Fitting a nanobody to a bacterial DNA methyltransferase-like domain

A surface that mixes charges with hydrocarbon poses a double problem: a binder must cover the oily patches while leaving partners for the polar groups it takes away from water. The site on this bacterial protein, annotated as containing a methylated-DNA-[protein]-cysteine S-methyltransferase DNA binding domain, was such a surface, with acidic loops beside helices bearing leucines and an arginine. All structures and outcomes here were computed rather than measured, with each effect inferred by comparing modelled interfaces.

Target: MSKTRQKPAERRRSFNARVYEIVRIIPTGKIMTYGAIGRLIPPPRGVDGGAYEKVRARWVGYALADCPDDIPWHRVINAAGRVSPRPGYDGMRQRILLEQEGVIFDEHGRVNLQDYLWTPLASWLTRHGLRPARG

Starting nanobody: QVQLVETGGGLVQAGGSLRLSCATSGFTVSDAYMGWYRQAPGKERELVASILKDGTAIYADSVKGRFTISRDNAKNTISLEMNSLKPDDTAVYYCNIARSPRSRSDNWGQGTQVTVSS

Co-folded model of the target and the binder:
């Protein structure tokens, strides 16, 4: 007998829970990118690995767009070192929260990612069933 | 259905004070992310102050220490107390509401004009 496949809504909730687990432990004054978080999360069951690679960073963004209030969503930015410029997003709120934690934006609205990037310890990742960071 | 009505603007001399109010209908202010924004002529609309669901207030650097955002859940309003006003604070002020921490609504009121003379 074939196993019951996970419904799309359950798959999304499962993926989002993994995003929140990672983001919750980003230290004050440190940052991760959407892509870095997406690379740590294994593909949900029933999702093609190649297709997943193309969408996982965007799925992280969706998870954080409407996340619980206790999630430090402001510590996640794009790979260009910017808060999102998209209409409907309030990048000014995110920037203010980061600046209060000591993150410095340059005159072009970018952070130097080398100064702030953080990743969970390998042992933490293994314990939580997540993929290695691979540097 | 969501309506935002800003009041309390006016003409004031530099160093003066004003208190803006945002009357809201169609949602509950305690369930939302609220903010005051302003737009000066020739400039983009910018966030001035925001209050999170848990009551935490954040401010743009340009107004920190001079402006205070507050929320009155019983009246379903938010306010912006503006002290030590400067000519650079001259703008139309808008309130906004969003249901998520990263977003803002496309639903804007008419705003209230604040003019600070030197």
């Amino acid at each position: 007998m074939s196993k019951t496949r996970q419904k799309p809504a359950e798959r999304r909730r499962s993926f989002n829970a993994r995003v929140y687990e990672i983001v919750r432990i980003i230290p004050t004054g440190k940052i991760m990118t959407y892509g870095a978080i997406g690379r740590l999360i294994p593909p949900p069951r029933g999702v093609d690995g190649g297709a997943y690679e193309k969408v996982r960073a965007r799925w992280v963004g969706y998870a954080l767009a409407d996340c619980p209030d206790d999630i430090p969503w402001h510590r996640v930015i794009n790979a260009a070192g910017r808060v999102s410029p998209r209409p409907g997003y309030d990048g000014m709120r995110q920037r203010i929260l980061l600046e209060q934690e000591g993150v410095i934006f340059d005159e072009h609205g970018r952070v130097n990612l080398q100064d702030y990037l953080w990743t969970p310890l390998a042992s933490w990742l293994t314990r939580h069933g997540l993929r290695p960071a691979r540097g | 259905q969501v309506q935002l009505v800003e009041t309390g603007g006016g003409l004031v001399q530099a160093g003066g004070s004003l208190r803006l109010s945002c009357a809201t209908s169609g949602f509950t202010v305690s369930d939302a992310y609220m903010g005051w924004y302003r737009q000066a002529p020739g400039k983009e609309r910018e966030l001035v102050a925001s209050i999170l669901k848990d009551g935490t207030a954040i401010y743009a650097d340009s107004v920190k220490g001079r402006f205070t955002i507050s929320r009155d859940n019983a009246k379903n309003t938010i306010s912006l107390e503006m002290n030590s006003l400067k000519p650079d604070d001259t703008a139309v002020y808008y309130c906004n509401i969003a249901r998520s921490p990263r977003s803002r609504s496309d639903n804007w009121g008419q705003g209230t004009q604040v003019t600070v003379s030197s």

Residues are numbered sequentially along each chain, not by an antibody scheme, and every mutation was in the binder. At the start, the binder's CDR3 lay against target L64, A65, W73 and Y89. Its CDR2 and framework met the target helix carrying R93, while Y33 in its CDR1 hydrogen-bonded to target D69.

The first mutant combined M to T at position 34, I to F at position 58 and P to R at position 101. Relative to the starting design, the predicted interaction was weaker. Binder M34 had grazed target R93, I58 had rested on target R93, I96 and L97, and P101 had lain against target W73. The mutant could not be placed reliably, and no single mutation could be blamed.

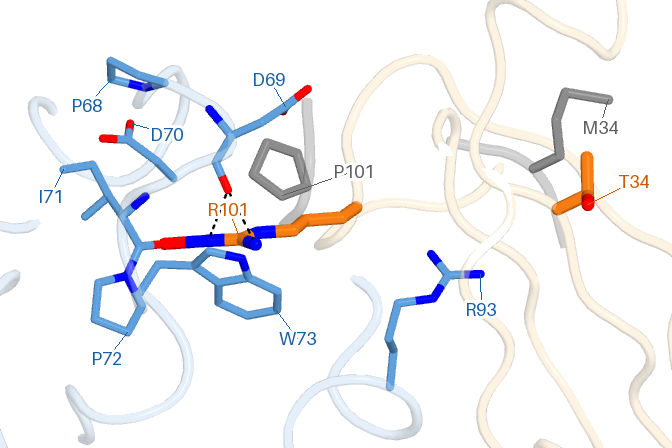
P to R at position 101 and M to T at position 34 near target D69, W73 and R93, with old side chains gray, new ones orange and target residues blue. In every panel, a dashed line is a polar contact in that particular model; the text counts only contacts that most of the models share.

The mutant with only I to F at position 58, in CDR2, was predicted to bind worse, so it was dropped. It gave no trustworthy pose. Both side chains are hydrophobic, which suggested a problem of shape: a broad, rigid ring may not fit where isoleucine had met the target helix.

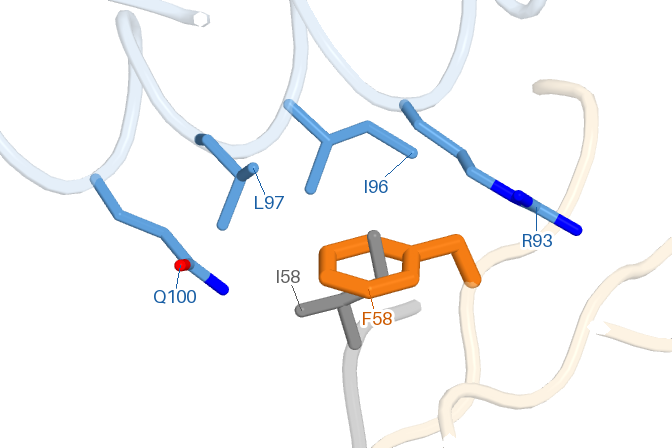
I to F at position 58, with target R93, I96, L97 and Q100.

After D to N at position 54 together with I to F at position 58, the binder was expected to hold more loosely. Binder D54, in CDR2, had no lasting contact, and the binding mode became uncertain. The phenylalanine had done that alone, so little was learned about the asparagine.

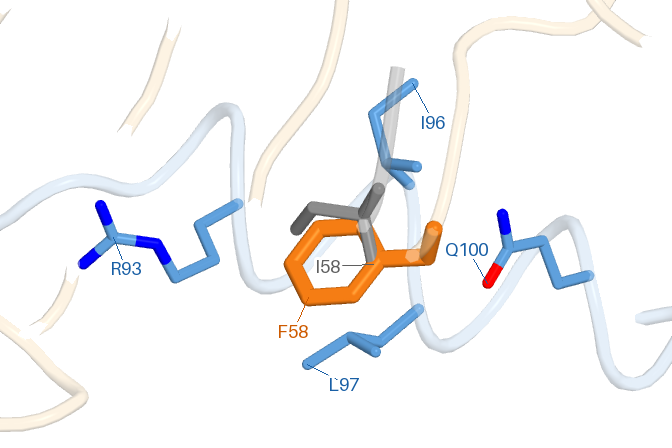
I to F at position 58, beside the target's R93, I96 and L97.

Next came P to R at position 101 with R to F at position 102, both in CDR3. The computed verdict was a large gain, and this became the best design so far. Binder R101 kept proline's contact with target W73, and added a salt bridge to target D69 and hydrogen bonds to the backbone of L64, A65 and C67. Arginine suits such a spot because its long side chain offers both a positive charge and donors for backbone carbonyls.

Binder F102 gave up the old arginine's hydrogen bond to target Y34 but still lay against target L64, A65, W73 and Y89, a largely nonpolar patch well suited to a ring. Nearby, binder S100 lost its bond to the target A65 backbone. The credit belonged to the pair, since neither mutation was tried alone.

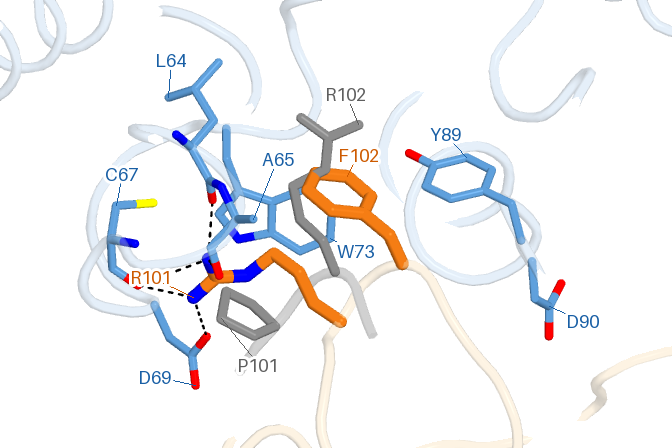
P to R at position 101 and R to F at position 102, with target L64, A65, C67, D69, W73 and Y89.

Relative to the best design so far, S to D at position 50, K to Y at position 53 and Y to W at position 59 made the predicted interaction much weaker. In CDR2, S50 had hydrogen-bonded to target R93, while the backbones of K53 and Y59 had bonded to target D69 and Q100. Aspartate might seem a natural partner for R93, but this combination left no dependable pose in which to judge it.

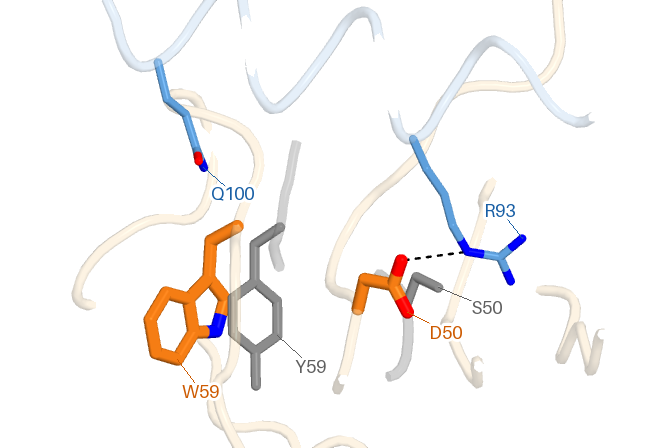
S to D at position 50 and Y to W at position 59, with target R93 and Q100.

The mutant with R to S at position 104, in CDR3, was predicted to bind better and was kept. Binder R104 had merely leaned on target D90, forming no salt bridge. Serine hydrogen-bonded to D90 through both side chain and backbone, and binder F102 gained a backbone bond to target G91, although binder Y37 lost its bond to D90. A short hydroxyl in the proper position apparently served this aspartate better than a long, flexible cation.

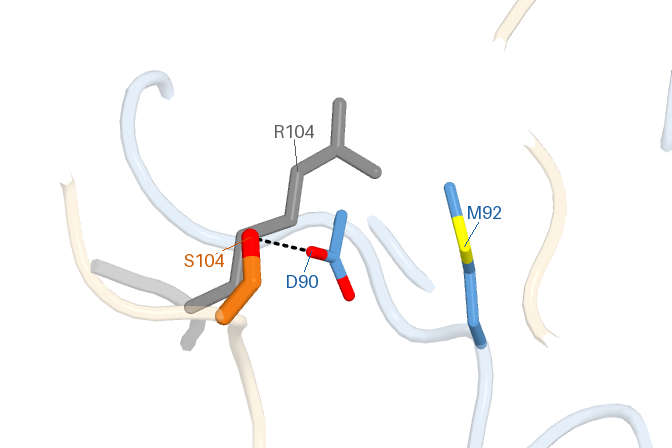
R to S at position 104, with target D90 and M92.

After S to T at position 50, the binder was expected to hold about as before, and serine stayed. Threonine preserved the hydrogen bond and packing with target R93, while small gains and losses elsewhere seemed to cancel. The extra methyl group was tolerated without benefit.

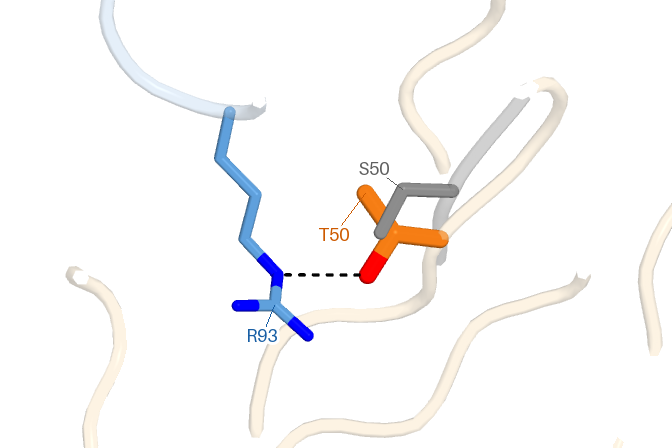
S to T at position 50, with target R93.

A to E at position 98 was paired with F to E at position 102. The computed verdict was a large loss. Binder A98, in CDR3, had only brushed target R93, whereas F102 had covered the patch around target W73. No reliable pose emerged. Burying a carboxylate among nonpolar groups is costly and was a plausible cause, though position 98 may have contributed.

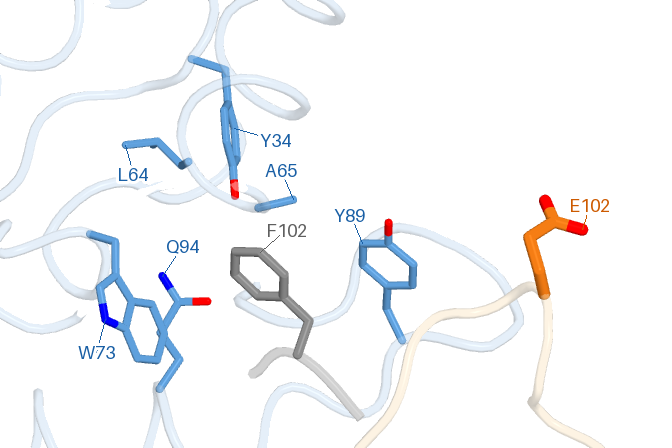
F to E at position 102, laid onto the earlier design's pose, with target L64, A65, W73 and Y89.

Relative to the best design so far, S to Y at position 50, Y to L at position 59 and S to L at position 103 made the predicted interaction much weaker. Binder Y59 had been marginal, but S50 and S103 had hydrogen-bonded to target R93 and the G88 backbone, respectively. The model could not settle on a complex, perhaps because bulky groups had replaced small, close-fitting hydroxyls.

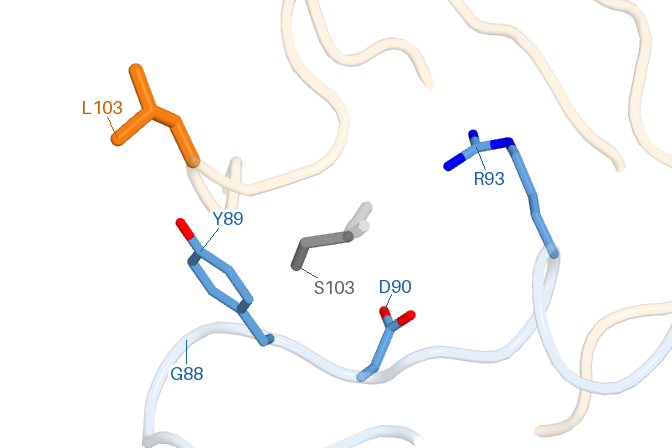
S to L at position 103, laid onto the earlier design's pose, with target G88, Y89, D90 and R93.

The mutant with I to F at position 58, now made on the remodelled CDR3, was predicted to bind far worse and was dropped. Isoleucine's packing on target R93, I96 and L97 again gave way to an uncertain pose. Better contacts elsewhere had not made the ring acceptable.

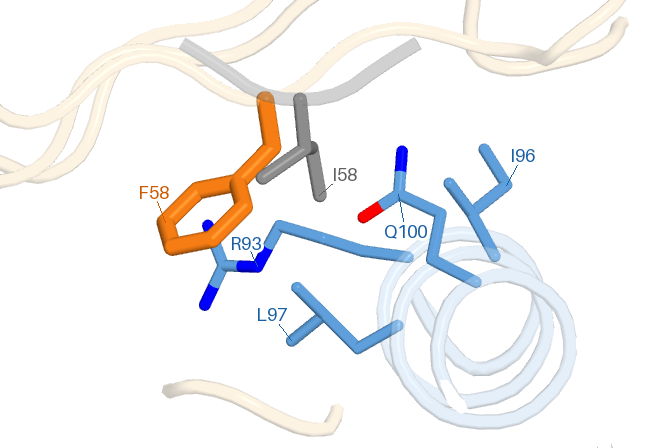
I to F at position 58, facing target R93, I96, L97 and Q100.

After L to R at position 52, in CDR2, the binder was expected to hold much more loosely. Leucine had made only glancing contact with target D69 and R93, and the mutant had no convincing placement. Such light contacts did not explain the loss, though arginine may have crowded the interface or been repelled by R93.

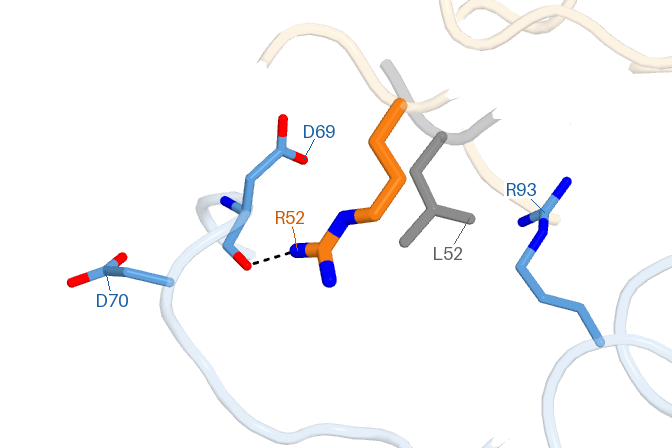
L to R at position 52, with target D69, D70 and R93.

R to T at position 101 was tried alone. The computed verdict was a large loss, with no credible pose. Threonine is uncharged and probably too short to reach target D69 and the backbone from L64 to C67. This isolated mutation showed how much the design depended on its R101.

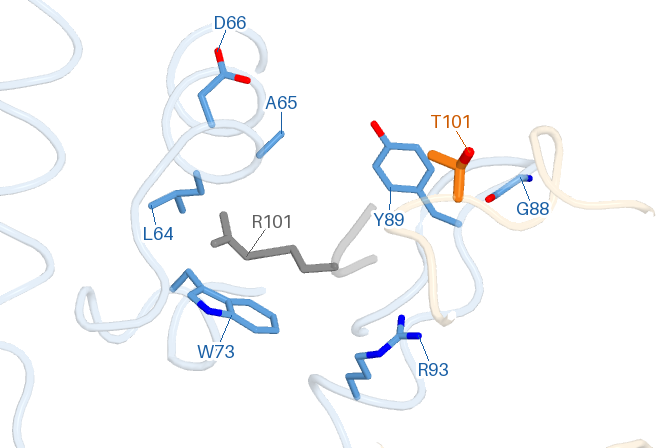
R to T at position 101, laid onto the earlier design's pose, with target L64, A65, D66 and W73.

Relative to the best design so far, M to T at position 34, D to N at position 54 and A to S at position 98 made the predicted interaction stronger, and all three were carried forward. Binder D54 had by now come to rest against target D69, acid against acid. Asparagine kept the packing and backbone hydrogen bond without the like charge, and binder L52 settled onto D69. Binder T34 and S98, like their predecessors, scarcely reached target R93. Relief of repulsion was a reasonable explanation, but it was not isolated.

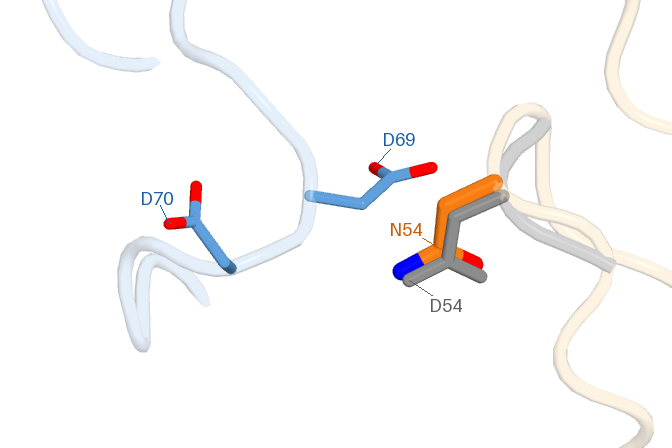
D to N at position 54, with target D69 and D70.

The mutant with S to Q at position 50 and F to T at position 102 was predicted to bind far worse and was dropped. Its position on the target was unresolved. Glutamine may have been too long to copy serine's bond to target R93, and threonine too small to cover target L64, A65, W73 and Y89.

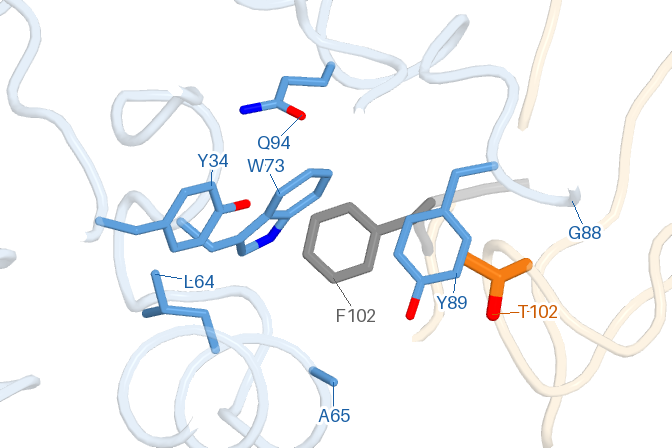
F to T at position 102, laid onto the earlier design's pose, with target L64, A65, W73 and Y89.

After N to T at position 54 and R to A at position 101, the binder was expected to hold much more loosely. Binder A101 still touched target W73, but arginine's salt bridge and side-chain hydrogen bonds were gone. Binder T54 and Y33 also lacked the earlier hydrogen bonds to target D69. A new salt bridge from binder K53 to target D66 apparently could not make up for this.

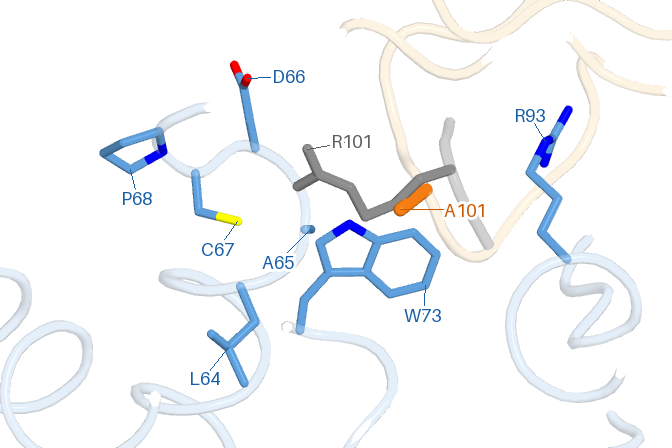
R to A at position 101, with target L64, A65, D66, C67 and W73.

Another mutant joined N to L at position 54, F to R at position 102 and S to R at position 103. The computed verdict was a large loss. Binder L54 kept asparagine's contacts with target D69, but R102 touched only target A65, and R103 lost serine's hold on target G88, Y89 and R93. Arginine at 102 had packed more widely in the starting design, so the trouble may have been three consecutive arginines competing for space and repelling one another.

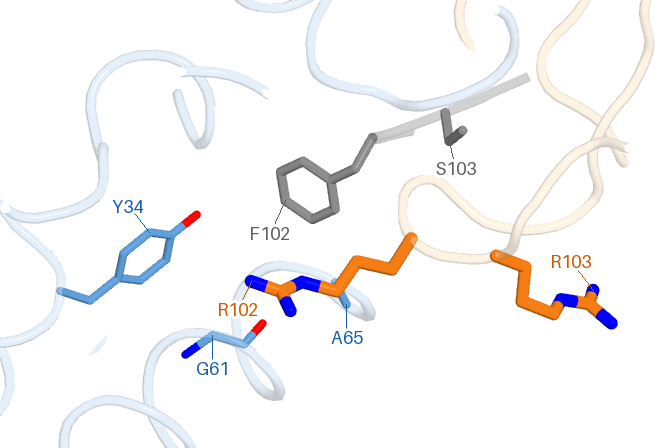
F to R at position 102 and S to R at position 103, with the old binder laid onto the new pose and target Y34, G61 and A65 drawn.

The best design overall carried T34, N54, S98, R101, F102 and S104. It had a confidently modelled interface and was predicted to bind far better than the start.

Final nanobody: QVQLVETGGGLVQAGGSLRLSCATSGFTVSDAYTGWYRQAPGKERELVASILKNGTAIYADSVKGRFTISRDNAKNTISLEMNSLKPDDTAVYYCNISRSRFSSSDNWGQGTQVTVSS

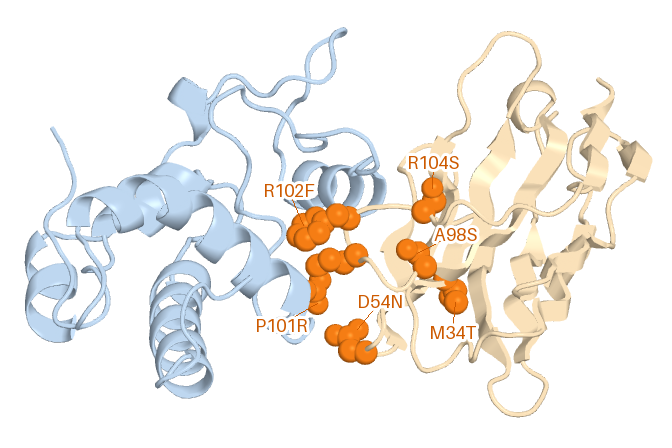
The final complex, with the target pale blue, the binder pale orange and side chains that differ from the start as orange spheres.

The predictions favored an interface anchored by the binder's CDR3: arginine at 101 to reach target D69 and the neighboring backbone, phenylalanine at 102 over target L64, A65, W73 and Y89, and serines at 103 and 104 along the target loop from G88 to D90. Against the target's R93 helix, they favored a small hydroxyl at binder position 50 and isoleucine at 58. Beside target D69, they favored keeping binder Y33 and, less certainly, a neutral residue at 54.

They argued against phenylalanine at 58, arginine at 52 and short side chains at 101. On the weaker evidence of combined mutations, they also discouraged small or acidic residues at 102, and anything much larger than serine at 50 or 103.